Nanobody swaps against Gloeobacter Gsr4240

Target, the Gsr4240 protein of Gloeobacter or one domain of it: MAGVAIFWAPTALEDLAALRANYPASYPEVKSKALSRLEAVLGNLAVFPDMGRPGSIEGTREFAISGTPFVLVYRREPQRLVVLAVRDGRMDPQAQ

Starting nanobody: EVQLVESGGGLVQTGDSLRLSCAASGSISGVGNGAWFRQAPGKQRELVARVSRSGKTKYADFAKVRFTISRDTAKQTVYLQMSSLRPEDTAVYYCAVGYRQDVYWGQGTQVTVSS

Here is the predicted structure of the unmutated complex.
Amino acid sequence: MAGVAIFWAPTALEDLAALRANYPASYPEVKSKALSRLEAVLGNLAVFPDMGRPGSIEGTREFAISGTPFVLVYRREPQRLVVLAVRDGRMDPQAQ
Amino acid sequence: EVQLVESGGGLVQTGDSLRLSCAASGSISGVGNGAWFRQAPGKQRELVARVSRSGKTKYADFAKVRFTISRDTAKQTVYLQMSSLRPEDTAVYYCAVGYRQDVYWGQGTQVTVSS
Repeated sequence: MAGVAIFWAPTALEDLAALRANYPASYPEVKSKALSRLEAVLGNLAVFPDMGRPGSIEGTREFAISGTPFVLVYRREPQRLVVLAVRDGRMDPQAQ
Repeated sequence: EVQLVESGGGLVQTGDSLRLSCAASGSISGVGNGAWFRQAPGKQRELVARVSRSGKTKYADFAKVRFTISRDTAKQTVYLQMSSLRPEDTAVYYCAVGYRQDVYWGQGTQVTVSS
């Protein structure tokens, strides 16, 4: 396993569950693509935790997931990366 | 597409120095994130050092004193200066470069340190 360990905060797990629930029947290809892209982004951030932009909250970082409307919000810790949220950037005015 | 080529590895003796180079080619501009990892036989790939776009560095404990990561953005090249090499540094060394949303890996260069 290359890079830092990934930890999911409970709020981020809820976001992931909502993502899975919101796209199950109507958009199976969109859901599969979004999940695959999220996994790839996490792998890349494990190697380079600073690839995300600084978030609006001190100590957080954000990474827009290309090809999806989603933004990953995370925090660096010395030995791990903590995923704090997976937001739909079209519904959050602060996400660009 | 971005391609990375590592060079500078080889067979050396305990106490020697080596400089590894990792040159990026293809459609790439403004690469700031660079890293070196290593993998010994039967072991998992481990971080040696990384340098972020902002210039912050991180070193594994074994590398903190003996190794220095640097980059030359004009040449799109990441370097690892290794000093005071030991047999336990024997491994394949891989560079990684972060560009936009992706991470690219080189093919690896062998470093073998004999007694």

The target site combines helix residues V41, N44 and V47, strand residues R61, F63, A64 and R76, and loop residues M1, A2, F48, P49, D50, M51, I65 and S66. All structures and binding changes here come from computation, not from experiment. Numbering is sequential along each chain, with no antibody scheme. Every swap is in the nanobody, and each trial is compared with the baseline, the best design so far.

Trial 1. A35 in CDR1 packs against target F48. What does A35I do? Result: It is predicted to weaken binding greatly, and no reliable pose emerges. A branched side chain probably needs more room than this spot offers.

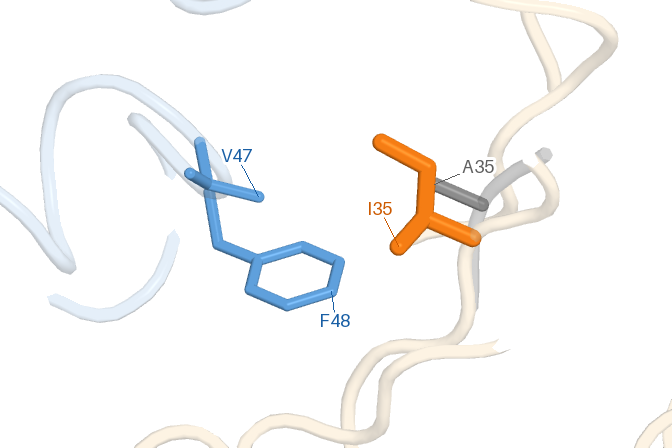
A35I beside target V47 and F48, with the old side chain gray, the new one orange and target residues blue. Here and below, any dashes link polar atoms that lie close in one sampled model; a bond that most other predictions lack is treated as absent in the text.

Trial 2. A96 in CDR3 also rests on target F48. How does A96Q fare? Result: The variant is expected to be a much weaker binder and cannot be placed confidently. Glutamine likely crowds the ring and brings a polar amide into a nonpolar contact.

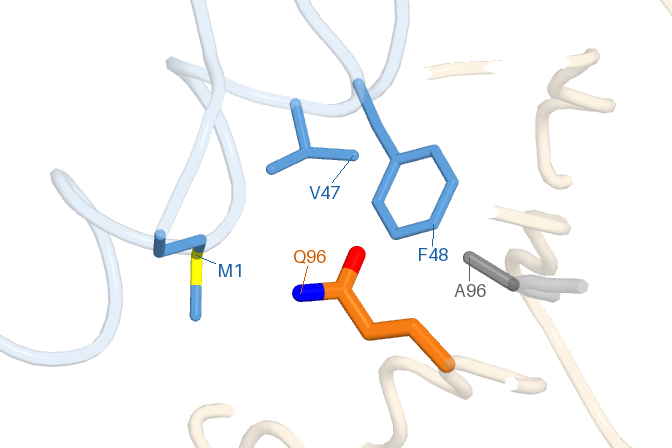
A96Q with target M1, V47 and F48.

Trial 3. G34 in CDR1 only grazes target F48. What follows from G34M? Result: Predicted binding is about unchanged, so the baseline stays. Methionine makes no more contact than glycine, and nanobody R50 leaves target P49. The side chain may point away from the interface.

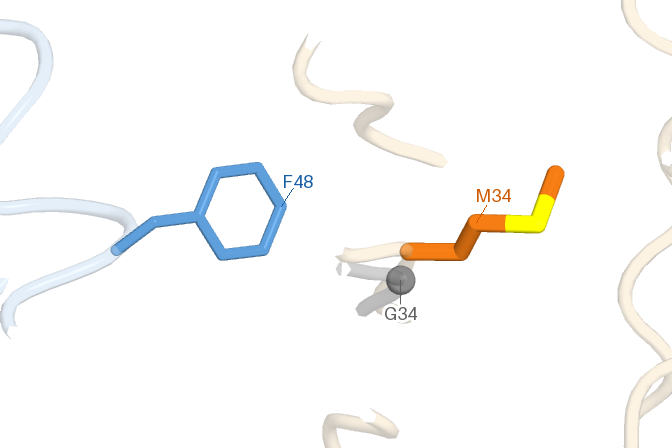
G34M near target F48.

Trial 4. G34 grazes target F48, and CDR3 residue D102 brushes N44 and M51. Its neighbor Q101 packs on target F63 and S66, hydrogen bonds to the backbone of A64 and S66, and bonds to N44 through its own backbone. What about G34A/Q101E/D102W? Result: The set is computed to be highly unfavorable, with no dependable pose. Glutamate lacks glutamine's side-chain hydrogen bond donor and tryptophan adds bulk, but the effects cannot be separated.

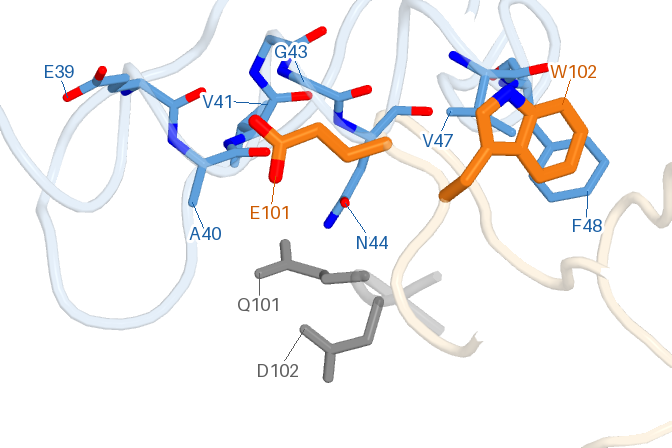
Q101E/D102W, overlaid on the baseline's pose, with target E39 through N44, V47 and F48.

Trial 5. G34 has just a glancing contact with target F48. How does G34Y compare? Result: It is predicted to strengthen binding and becomes the baseline. Tyrosine still hardly meets F48, while nanobody R50 leaves both F48 and the like-charged target R76. Less repulsion or a steadier CDR1 might help, but the contacts offer no clear explanation.

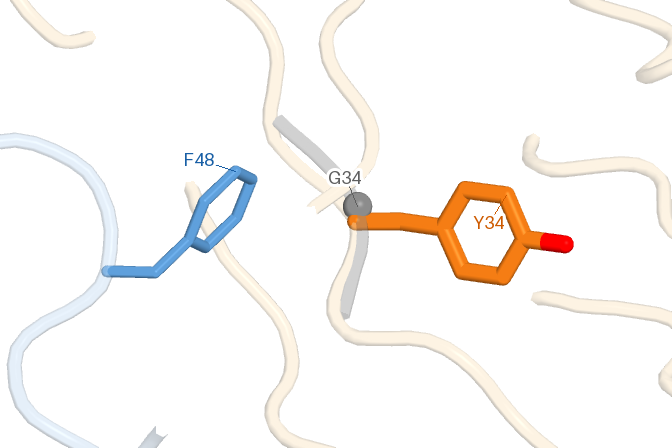
G34Y near target F48.

Trial 6. A35 packs on target F48, which CDR3 residue V97 skims, while V103 in CDR3 lies against N44, V47 and F48. What does A35V/V97P/V103T do? Result: This is a far poorer predicted binder, lacking a trustworthy pose. Crowding at 35, a proline-constrained backbone and a hydroxyl in a nonpolar patch are all possible causes.

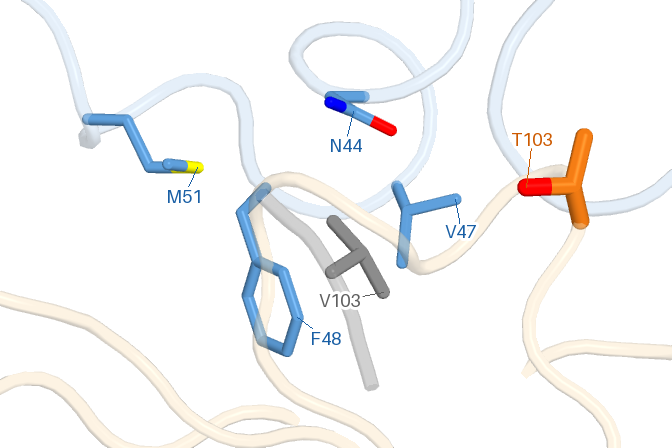
V103T, overlaid on the baseline's pose, with target N44, V47, F48 and M51.

Trial 7. Y34 hardly touches target F48. What happens with Y34N? Result: The swap is computed to be unfavorable. Asparagine is equally peripheral, and nanobody R50 regains F48 while S52 loses target D50. Since methionine gave no gain either, tyrosine's ring may help indirectly by supporting the nanobody's shape.

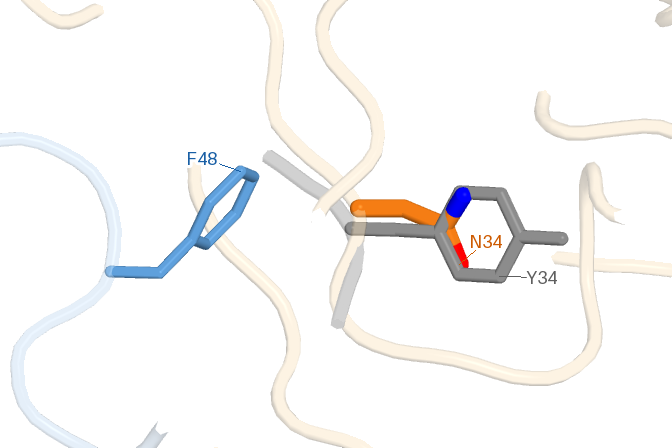
Y34N near target F48.

Trial 8. V103 packs against target N44, V47 and F48. How does V103L fare? Result: A weaker binder is expected. Leucine keeps all three partners, but nanobody W105 loses target V47 and S52 loses D50. The longer side chain may nudge the two surfaces apart.

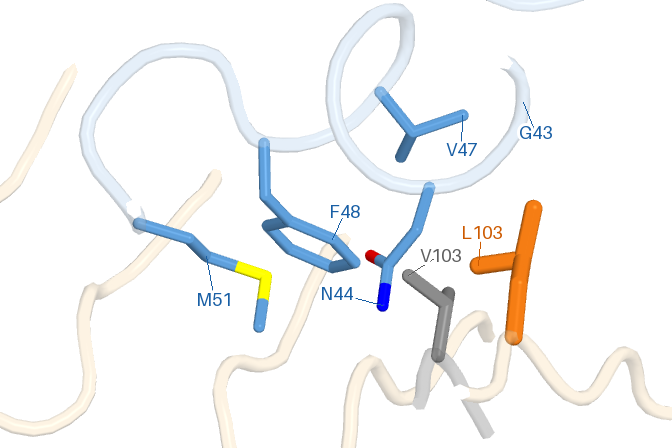
V103L with target G43, N44, V47, F48 and M51.

Trial 9. D102 sits at the fringe of target N44 and M51. What is the effect of D102H? Result: It is predicted to weaken binding. Histidine stays on the fringe, V103 loses target V47, and nanobody K56 moves away from the like-charged R76. The ring may disturb neighboring CDR3 packing.

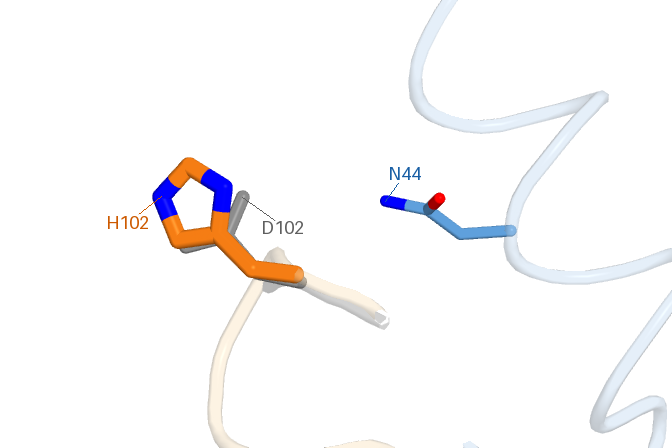
D102H near target N44.

Trial 10. A96 lies against target F48. What does A96K bring? Result: It is computed to be strongly unfavorable, and the pose is uncertain. Lysine is long, like glutamine, and would probably bury a charge as well.

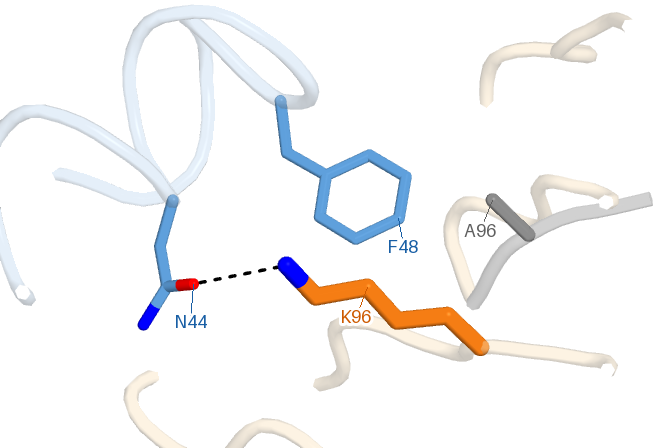
A96K with target N44 and F48.

Trial 11. S52 in CDR2 packs on target D50. In CDR3, R100 skims target M51 and F63, and D102 skims N44 and M51. How does S52M/R100K/D102A compare? Result: The variant is expected to be a far weaker binder. M52 keeps D50 and A102 stays marginal, but K100 has no steady contact. Nanobody R50 returns to F48 and nears R76, and Q101 loses its hydrogen bonds to N44, A64 and S66. That loss plausibly matters most, though no single swap can be blamed.

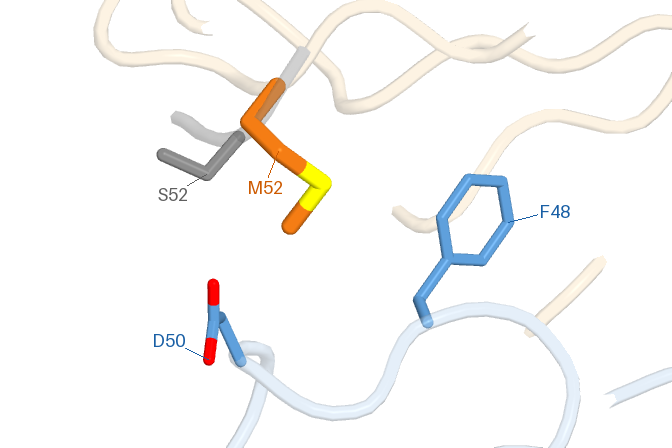
S52M with target F48 and D50.

Trial 12. N33 in CDR1 packs on target F48, Y34 grazes it, and G98 in CDR3 brushes F48 and M51. What comes of N33Q/Y34N/G98D? Result: Together they are predicted to weaken binding sharply. Q33 keeps F48, N34 stays peripheral, and D98 now packs on F48 and M51. Nanobody S52 loses D50, and R50 replaces K56 near target R76. Y34N was already unfavorable alone, and a carboxylate against nonpolar residues may add to the cost.

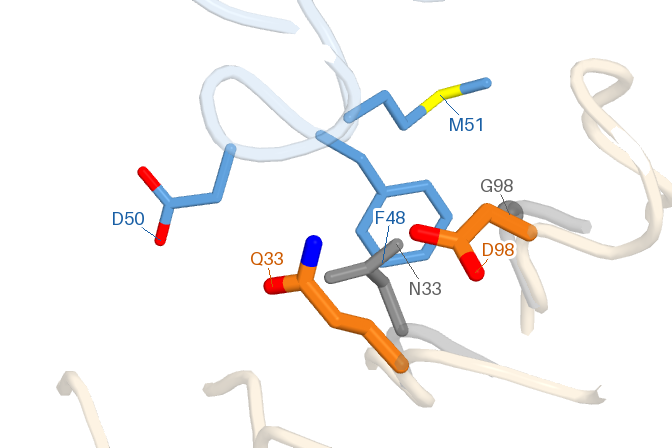
N33Q/G98D with target F48, D50 and M51.

Trial 13. N33 rests on target F48, Q101 hydrogen bonds to N44, A64 and S66, and V103 packs on N44, V47 and F48. What about N33W/Q101H/V103I? Result: The outcome is a much poorer predicted binder with no confident placement. All three swaps add bulk, and histidine may not reproduce glutamine's hydrogen bonds, but their shares are unknown.

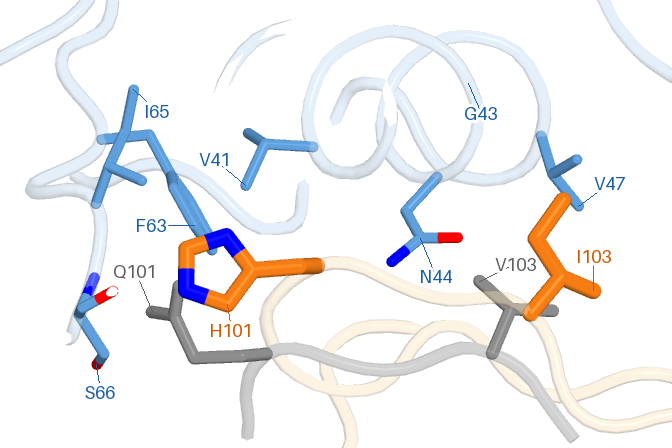
Q101H/V103I, overlaid on the baseline's pose, with target V41, G43, N44, V47, F63, I65 and S66.

Trial 14. A35 still packs on target F48. What does A35I do now that the baseline carries Y34? Result: It is again computed to be highly unfavorable, without a reliable pose. Tyrosine next door apparently opens no extra room.

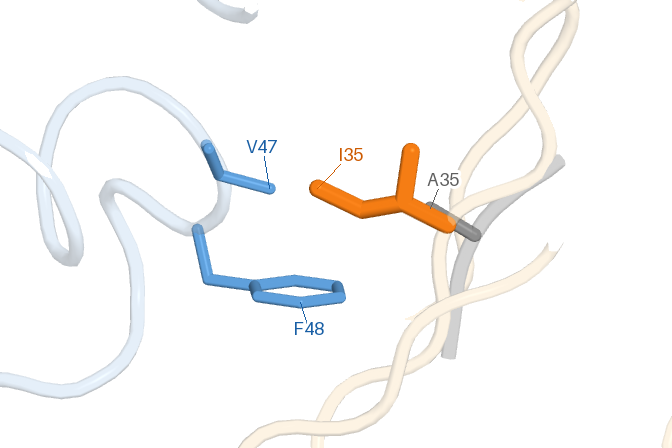
A35I, overlaid on the baseline's pose, with target V47 and F48.

Trial 15. V103 meets target N44, V47 and F48. How does V103K fare? Result: A far weaker binder is expected, and no convincing pose is found. Leucine's result suggests that length is costly here, and lysine adds a charge in largely nonpolar surroundings.

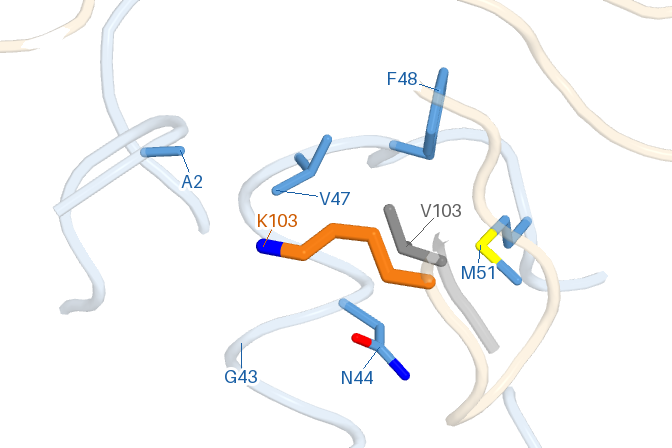
V103K, overlaid on the baseline's pose, with target A2, G43, N44, V47, F48 and M51.

Trial 16. A35 packs on target F48, R100 skims M51 and F63, and D102 skims N44 and M51. What follows from A35G/R100S/D102N? Result: This is a better predicted binder, and all three swaps join the baseline. G35 only grazes F48, while nanobody F37 and R50 now pack on it and V103 loses V47. S100 and N102 remain peripheral. Removing a methyl group may let F48 settle deeper, but the gain cannot be assigned to one swap.

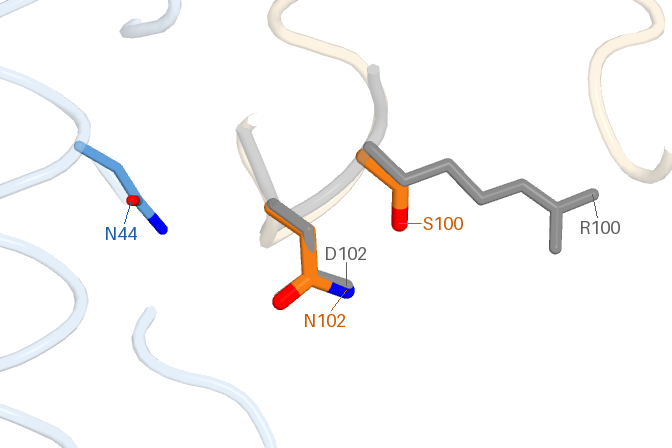
R100S/D102N near target N44.

Trial 17. Y99 in CDR3 makes only faint contact with target M51. What does Y99G do? Result: It is predicted to weaken binding greatly. Glycine keeps the faint contact, but Q101 loses its hydrogen bonds to the backbone of target A64 and S66, and W105 loses A2. Tyrosine probably holds CDR3 in a shape that flexible glycine cannot maintain.

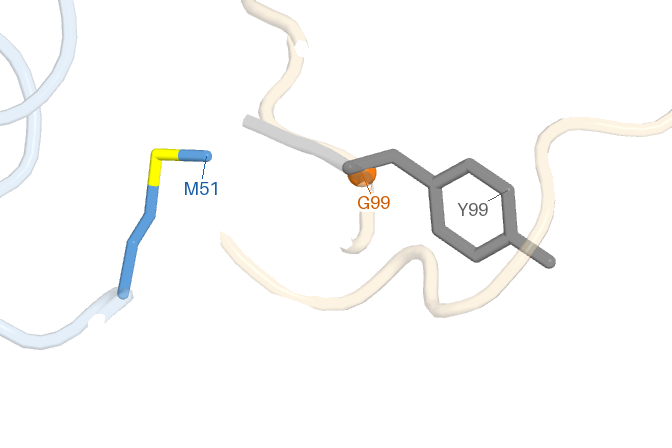
Y99G near target M51.

Trial 18. A96 packs on target F48. How does A96M compare? Result: It is computed to be strongly unfavorable, with no dependable pose. Nonpolar methionine fares like glutamine and lysine, which points to size as the shared problem.

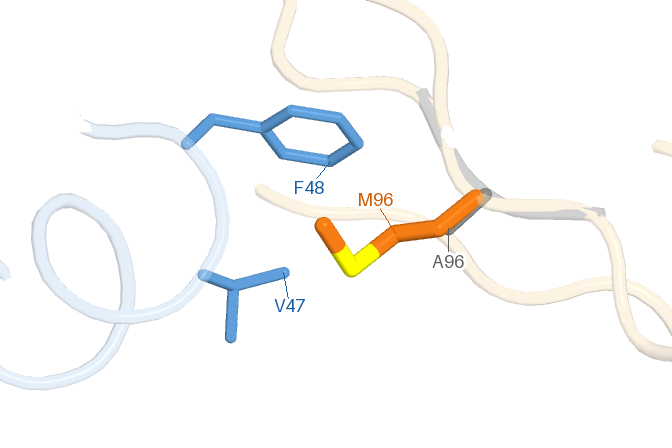
A96M, overlaid on the baseline's pose, with target V47 and F48.

The best design carries G34Y/A35G/R100S/D102N. It is expected to be a much stronger binder than the start, and its interface is modelled with confidence.

Final nanobody: EVQLVESGGGLVQTGDSLRLSCAASGSISGVGNYGWFRQAPGKQRELVARVSRSGKTKYADFAKVRFTISRDTAKQTVYLQMSSLRPEDTAVYYCAVGYSQNVYWGQGTQVTVSS

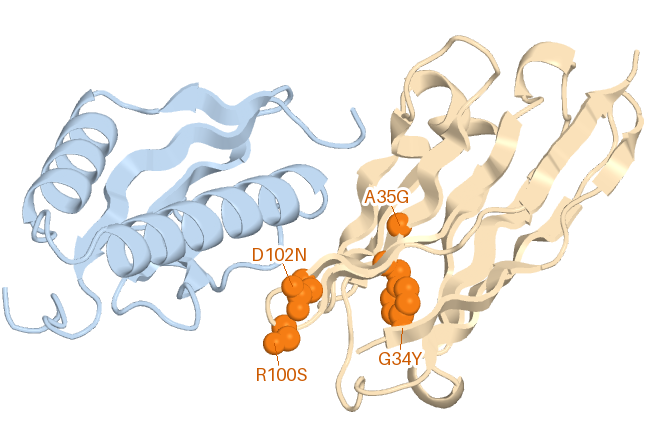
The final complex, with the target pale blue, the nanobody pale orange and the side chains that differ from the start as orange spheres.

The predictions favor a close fit around target F48, which is packed by nanobody N33, F37, R50, A96 and V103. They favor very small residues at 35 and 96, and compact, nonpolar valine at 103. Beside this cluster, the aromatic framework residues F37 and W105 cover target A2 and V47, while the small S52 meets D50.

The polar anchor is nanobody Q101, whose amide suits the target backbone at A64 and S66 and whose own backbone bonds to N44. Glutamine looks worth keeping, although it was only replaced alongside other swaps. Tyrosine is favored at 34 and 99 despite little direct contact, perhaps as structural support, and the modest polar residues S100 and N102 are compatible with the rim. The predictions argue against added bulk at 35, 96 and 103, against charges pressed onto the F48 patch, and against changes that pull Q101 from its hydrogen bonds.